Q: The target is the chaperone NapD from Paraburkholderia, with this sequence: MSVETRSATCEKVTSNEFHVAGVVIYAQSDRCESISQSLGMLPGAQVHVATPDGRMVVTLEGAHSLAIEEQLSAINALPGVHASALVYQHHENIESPE

The starting minibinder has this sequence: GPQAVAFVMLTREAIRSLKDAGKVDDARASAAEVIGRWRDRAKMLDHPEELRSFADMIEEEADEVLNN

Predicted starting complex, target first:
């Protein structure tokens, strides 16, 4: 009986983590509005400040570091983005009380 | 930590840039938004100390910029 109940891979357990990154975007100054609108459509991305000279202060949040990396890739692909700098990164585990 | 302070100071300088450009209302709104967001996120964590400290640091720096 127990031999017959092999071996199906256990479903993957996803860690409950909170990841946050502080990013500065350097962009064409006349593109900051469209970049902000595009970032507003990315879950976990938030534009906090955009300066007249094209600097944008952004936070990225996600459940794992790959989510942050994918958001950074999307940012770097937006029209008008010259560069982005990851300035701060932090993560912590969110433990289930169960 | 040093990265947290760097991000706070870059945020402060961006708020200052808006104020210096004559966009004081935008600078105040941006500061309030970033502080509120970090505090809201901190409430959702079991260990909120890092994000709460972040929000407090940003609030202190933004207040210095906006009121002086």
């Amino acid at each position: 009986m127990s031999v017959e109940t092999r071996s199906a891979t256990c479903e993957k357990v996803t860690s409950n983590e909170f990841h946050v990154a502080g990013v500065v975007i350097y962009a064409q100054s006349d593109r900051c509005e469209s970049i902000s609108q595009s970032l507003g459509m990315l879950p976990g991305a938030q534009v906090h400040v955009a300066t007249p000279d094209g600097r944008m202060v952004v936070t990225l949040e996600g459940a794992h570091s790959l989510a942050i990396e994918e958001q950074l890739s999307a940012i770097n692909a937006l029209p008008g983005v010259h560069a982005s700098a990851l300035v701060y990164q932090h993560h912590e585990n969110i433990e289930s009380p169960e | 930590g040093p990265q947290a302070v760097a991000f706070v100071m870059l945020t402060r300088e961006a708020i200052r840039s808006l104020k210096d450009a004559g966009k004081v209302d935008d600078a105040r709104a941006s500061a309030a938004e970033v502080i509120g967001r970090w505090r809201d996120r901190a409430k959702m964590l079991d260990h909120p100390e890092e994000l709460r400290s972040f929000a407090d640091m940003i609030e202190e720096e933004a207040d210095e910029v906006l009121n002086n």

A: Every structure and every effect on binding discussed here is computed, not measured.

Q: Would L51K leave the binder holding the target any differently from the starting design?

A: Yes, more weakly, by prediction. Binder Leu51, in helix 3, rests against target Phe18, and with lysine there no reliable bound arrangement emerges. A charge probably suits this nonpolar spot poorly, so leucine stays.

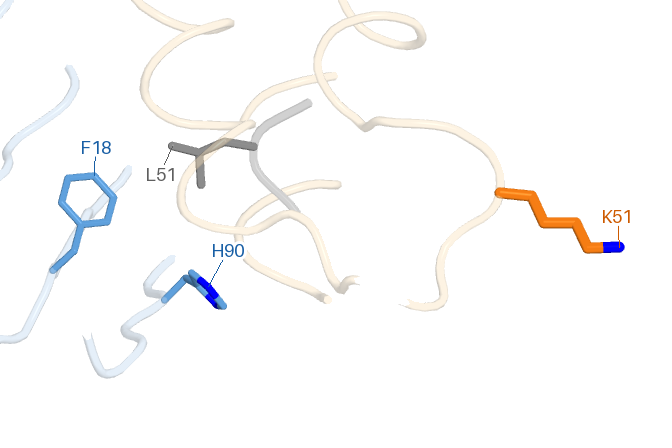
L51K laid onto the earlier design's pose, with the old side chain gray, the new one orange, and target Phe18 and His90 blue. These views use one predicted model apiece and draw its polar contacts as dashes; the text counts only contacts that most of the models share.

Q: What happens to binding in the D46P candidate?

A: It is predicted to rise sharply. Asp46, in a binder loop, only grazes target Ile94 and Glu95, whereas proline packs against Ile94. Binder His47 gains a backbone hydrogen bond with target Glu92, though packing on target Gln46 and Phe18 by binder Arg37 and Leu51 is lost. Proline may stiffen the loop in a useful shape, and D46P is carried forward.

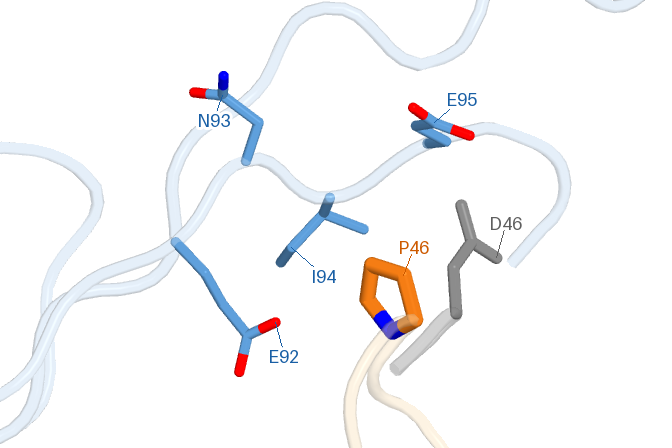
D46P beside target Glu92, Asn93, Ile94 and Glu95.

Q: Pick the word for binding with L10G and T11V together: stronger or weaker?

A: Weaker, and by a wide predicted margin. In helix 1, binder Leu10 covers target Val24 and Val87, while glycine merely brushes target Val57, as either residue at binder position 11 does. Lost nonpolar packing and a floppier helix are plausible causes, but the two substitutions are not separated. Neither is kept.

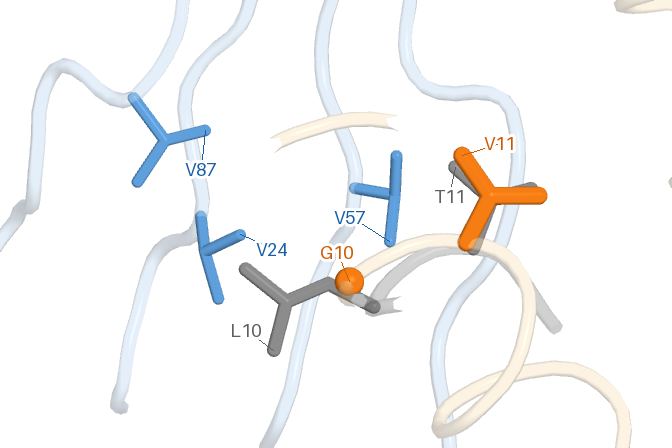
L10G and T11V with target Val24, Val57 and Val87.

Q: Should I expect F7M to leave binding intact, or change it?

A: Expect a large change for the worse. The ring of binder Phe7, in helix 1, lies across target Gly22, Val57, Thr59, Val87 and Tyr88. The methionine candidate cannot be placed with confidence, suggesting that a flexible chain is a poor replacement for a broad, flat ring on these strands. Phe7 stays.

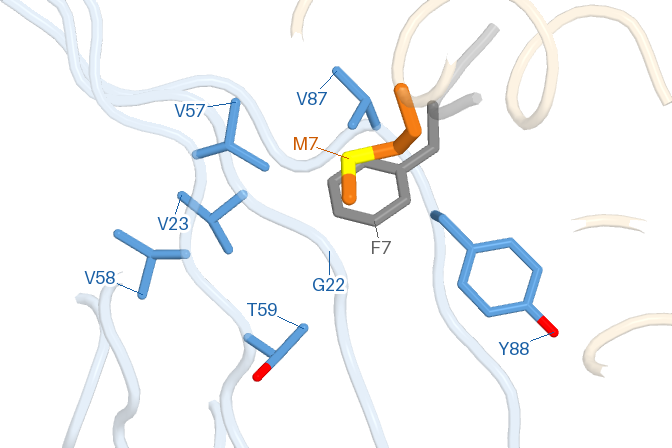
F7M among target Gly22, Val57, Thr59, Val87 and Tyr88.

Q: Does the E13D candidate retain, exceed or fall short of the binding of the best design so far?

A: It exceeds it in the predictions. Either acid at this helix 1 position makes only marginal contact with target Arg55, while elsewhere binder Arg37 regains its packing against target Gln46. The contacts do not clearly explain why the shorter side chain helps. E13D is carried forward.

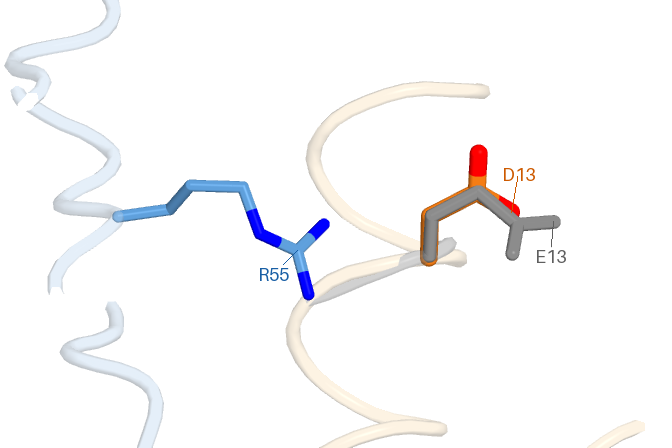
E13D near target Arg55.

Q: Would W38V make the binder hold the target any differently?

A: No, predicted binding is essentially the same. Binder Trp38, in helix 2, sits against target Val20 and Thr59, while valine makes no lasting contact. Gains elsewhere may compensate: binder Phe7 reaches target Val23, and binder Glu33 hydrogen bonds to target His48. The large ring appears dispensable, but W38V is not adopted.

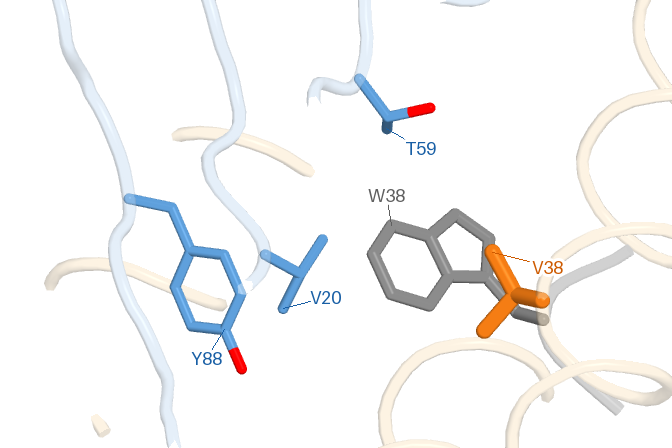
W38V with target Val20, Thr59 and Tyr88.

Q: What happens to binding with A6T and L45R?

A: It is expected to stay put. Binder Thr6, in helix 1, meets target Val87 more fully than alanine does. In the binder's loop, Arg45 keeps leucine's contacts with target Phe18 and Glu92 and adds a salt bridge to the latter. However, binder Pro46 leaves target Ile94, and binder His47 loses its hydrogen bonds to Glu92. Gains and losses may cancel, and the pair is set aside.

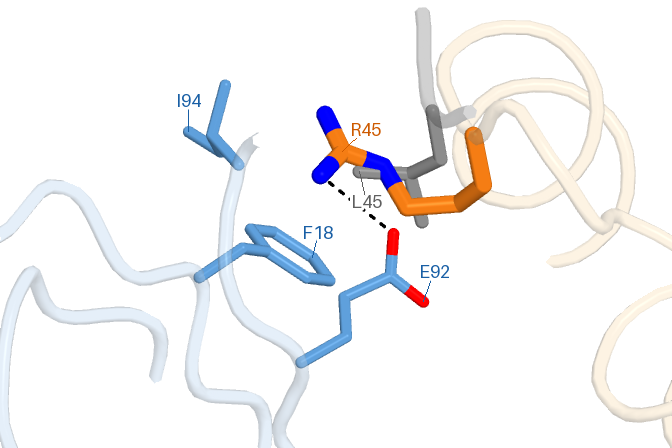
L45R with target Phe18, Glu92 and Ile94.

Q: Is binding stronger or weaker with L18W?

A: Much weaker, according to the prediction. Binder Leu18, in helix 1, leans on target Val49, and the tryptophan candidate has no dependable docked position. The bulky ring may simply not fit, so leucine remains.

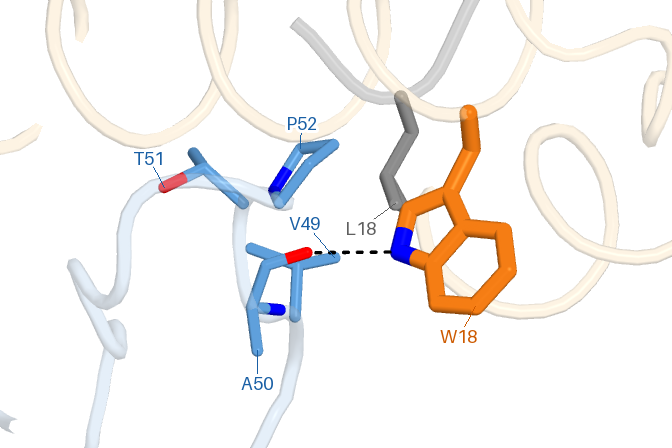
L18W near target Val49, Ala50, Thr51 and Pro52.

Q: Should I expect I15K to preserve binding or alter it?

A: Expect it to make binding far worse. Binder Ile15, in helix 1, hardly reaches target Val49, yet lysine leaves no credible model of the complex. So slight a contact does not explain the loss; perhaps isoleucine supports the binder's own nonpolar core. Ile15 stays.

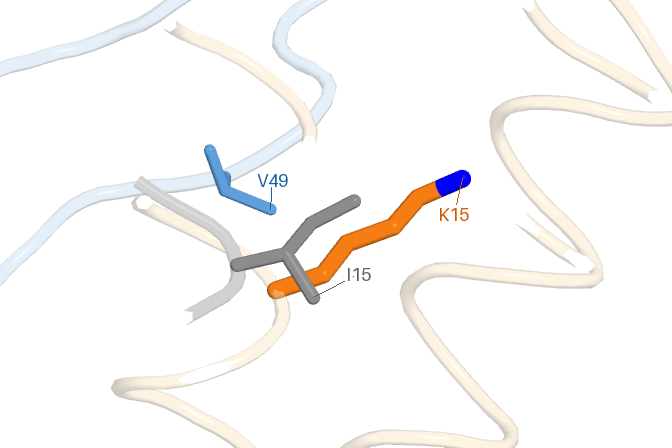
I15K beside target Val49.

Q: Determine whether I15P with A21T retains, exceeds or falls short of the binding of the best design so far.

A: It is predicted to fall far short. Binder Ile15 and Ala21 only skim target Val49 and Pro52, respectively, and the candidate's placement is uncertain. Proline could disrupt helix 1, since it lacks a backbone hydrogen bond donor, but threonine may also contribute. Both are dropped.

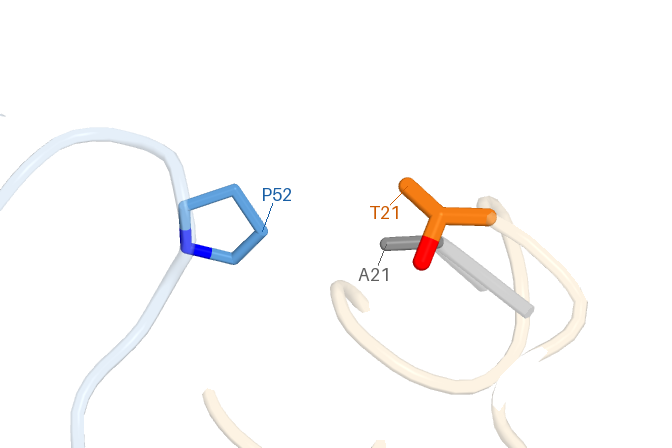
A21T beside target Pro52.

Q: Would Q3V with S30T change how the binder holds the target?

A: Yes, modelled binding is far weaker. Binder Gln3, in helix 1, lies against target Tyr88, and binder Ser30, in helix 2, hydrogen bonds to the backbone of target His48. With both replaced by side chains that branch close to the backbone, no trustworthy complex emerges. The pair is not kept.

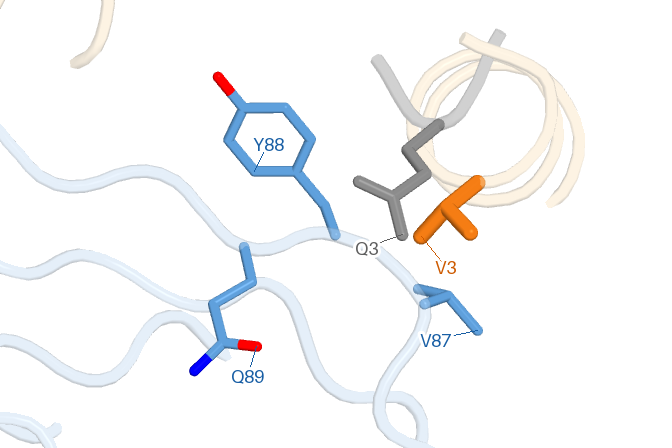
Q3V, from the paired candidate, with target Val87, Tyr88 and Gln89.

Q: What happens to binding with Q3V alone?

A: It is predicted to go down. Binder Val3 still meets target Tyr88 and adds target Val87, so the contacts do not account for the decline. The loss is milder than with the pair, which suggests that S30T does harm of its own, perhaps by crowding the hydrogen bond. Gln3 stays.

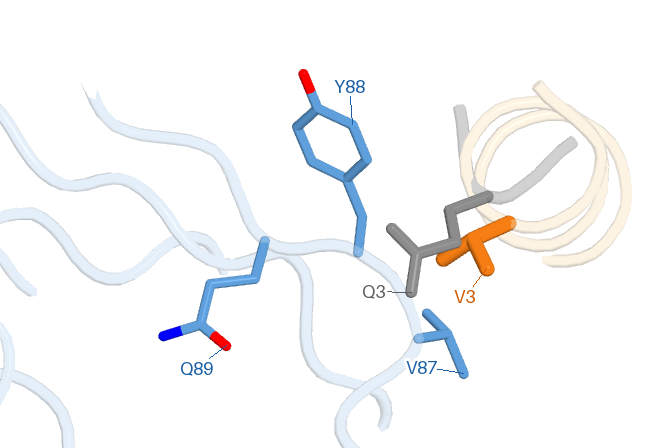
Q3V alone with target Val87, Tyr88 and Gln89.

Q: Which word fits binding with F54I: stronger or weaker?

A: Stronger, with a large predicted gain. Both residues at this helix 3 position pack against target Tyr88. Binder Glu33 gains packing and a hydrogen bond with target His48, while binder Glu50 stops packing on target His90. The smaller nonpolar side chain may let the helices settle better on the target. F54I is carried forward.

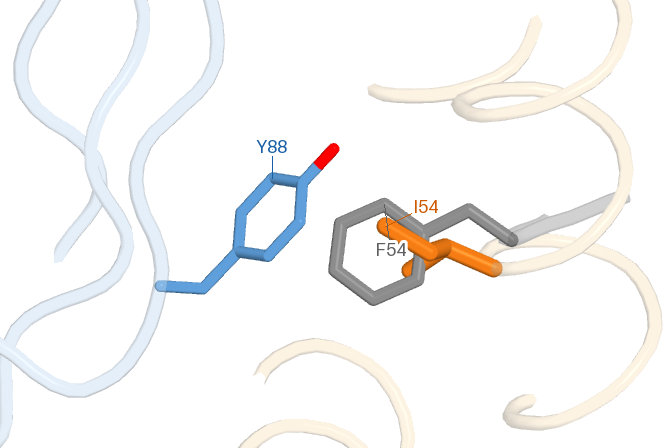
F54I beside target Tyr88.

Q: Should I expect Q3I with S30N to leave binding intact, or change it?

A: Expect a steep decline. Binder Ile3 scarcely reaches target Tyr88, where glutamine packs, and binder Asn30 lacks serine's hydrogen bond to the target His48 backbone. Binder Glu33 also loses its packing on that histidine, although binder Glu50 gains a hydrogen bond to target His90. Either substitution could be responsible, and neither is kept.

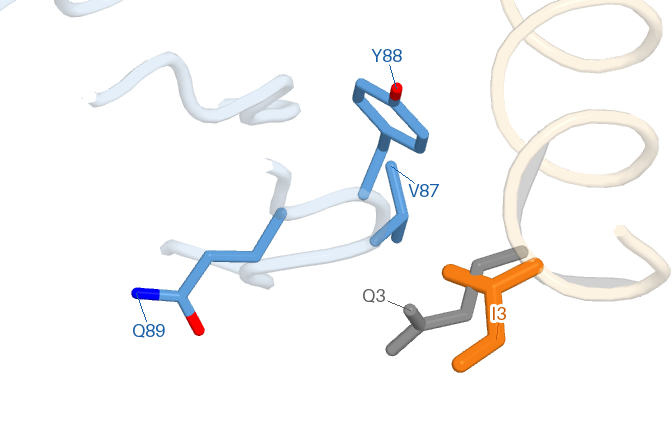
Q3I with target Val87, Tyr88 and Gln89.

Q: Does I15L with L18A match, exceed or fall short of the best design so far?

A: Its computed binding falls far short. Binder Leu15 now packs against target Val49, but binder Ala18 gives up that contact and only grazes target Ala50. Binder Glu33 and Arg37 also lose hold of target His48. Position 18 may need a medium-sized side chain, which would fit the tryptophan result too, though L18A is not isolated here. The pair is dropped.

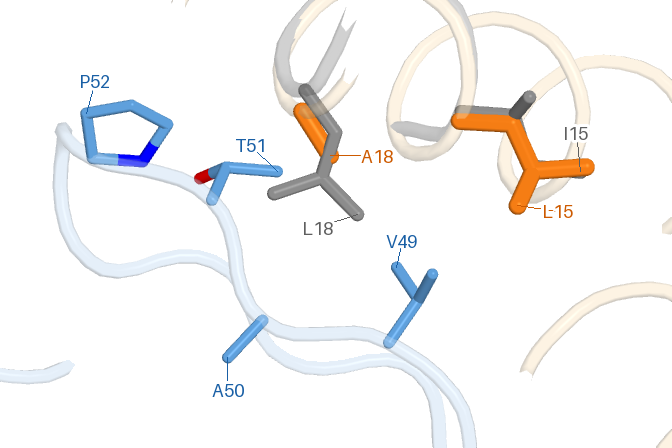
I15L and L18A with target Val49, Ala50, Thr51 and Pro52.

Q: Would D13E with E33H bind any differently from the best design so far?

A: No, about equally, by prediction. Binder position 13 remains at the fringe of target Arg55. Binder His33 keeps glutamate's packing and hydrogen bond with target His48 but loses the bond to target Gln46. Since D13E undoes an earlier gain, histidine might be offsetting a cost, but the pair cannot establish that. Neither is adopted.

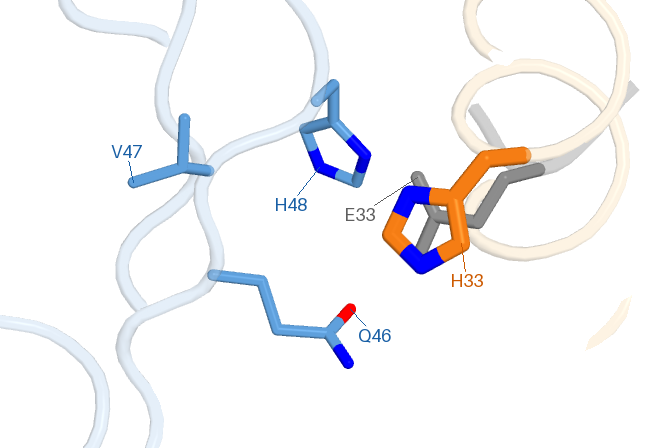
E33H with target Gln46, Val47 and His48.

Q: What happens to binding with E33S and W38F?

A: It is predicted to go up. In helix 2, binder Ser33 keeps the hydrogen bonds to target Gln46 and His48 without glutamate's packing. Binder Phe38 rests on target Thr59, where tryptophan in the best design so far also touches target Tyr88. Binder Val34 gains a backbone hydrogen bond to target His48, binder Ser30 meets target Val49, and binder Leu51 shifts from target His90 to Tyr88. Smaller side chains may let the helix sit closer, though neither can take the credit alone. Both are kept.

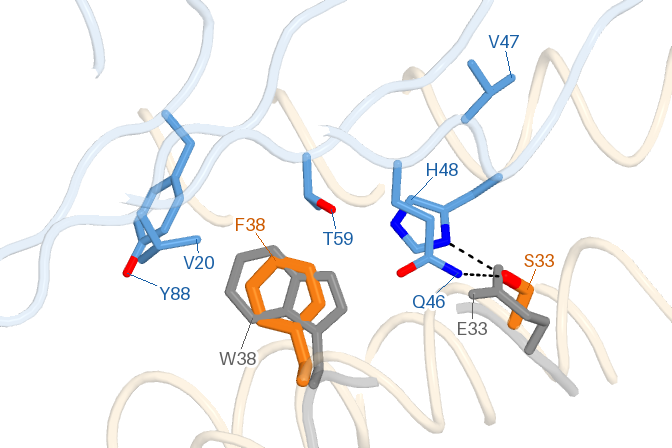
E33S and W38F with target Val20, Gln46, His48, Thr59 and Tyr88.

Q: Which design is best overall?

A: The one combining E13D, E33S, W38F, D46P and F54I, which is predicted to bind far more strongly than the starting design. Its sequence is: GPQAVAFVMLTRDAIRSLKDAGKVDDARASAASVIGRFRDRAKMLPHPEELRSIADMIEEEADEVLNN

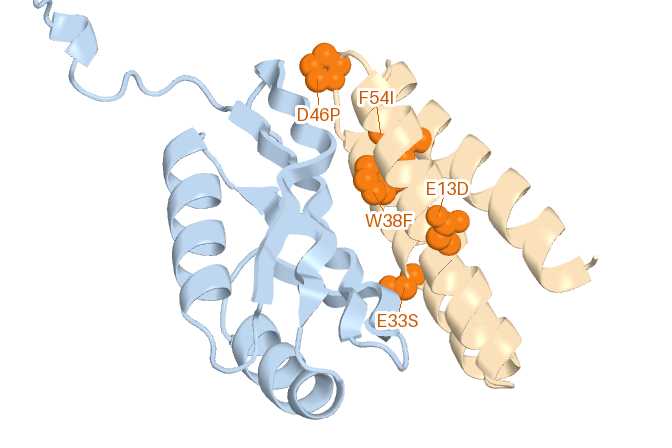
The whole final complex, with the target pale blue, the binder pale orange and the side chains that differ from the start as orange spheres.

Q: What does this target want from a binder?

A: The predictions favor nonpolar cover for its strands from helix 1. That means an aromatic Phe7 over target Gly22, Val57, Val87 and Tyr88, Leu10 on target Val24 and Val87, and Leu18 on target Val49. Around target Tyr88, they favor binder Gln3, Leu51 and isoleucine rather than phenylalanine at position 54.

Helix 2 supplies much of the polar contact. Its small Ser30 and Ser33 hydrogen bond around target Gln46 and His48, its Arg37 and Arg41 form salt bridges with target Glu61, and its position 38 does not need tryptophan. Proline is favored at binder loop position 46, beside target Ile94, and aspartate at binder position 13.

In the binder, the predictions argue against lysine at 15 or 51, methionine at 7, valine at 3 and tryptophan at 18. Less certainly, because the evidence comes from paired substitutions, they also discourage glycine or proline within helix 1, alanine at 18, and larger residues in place of Ser30.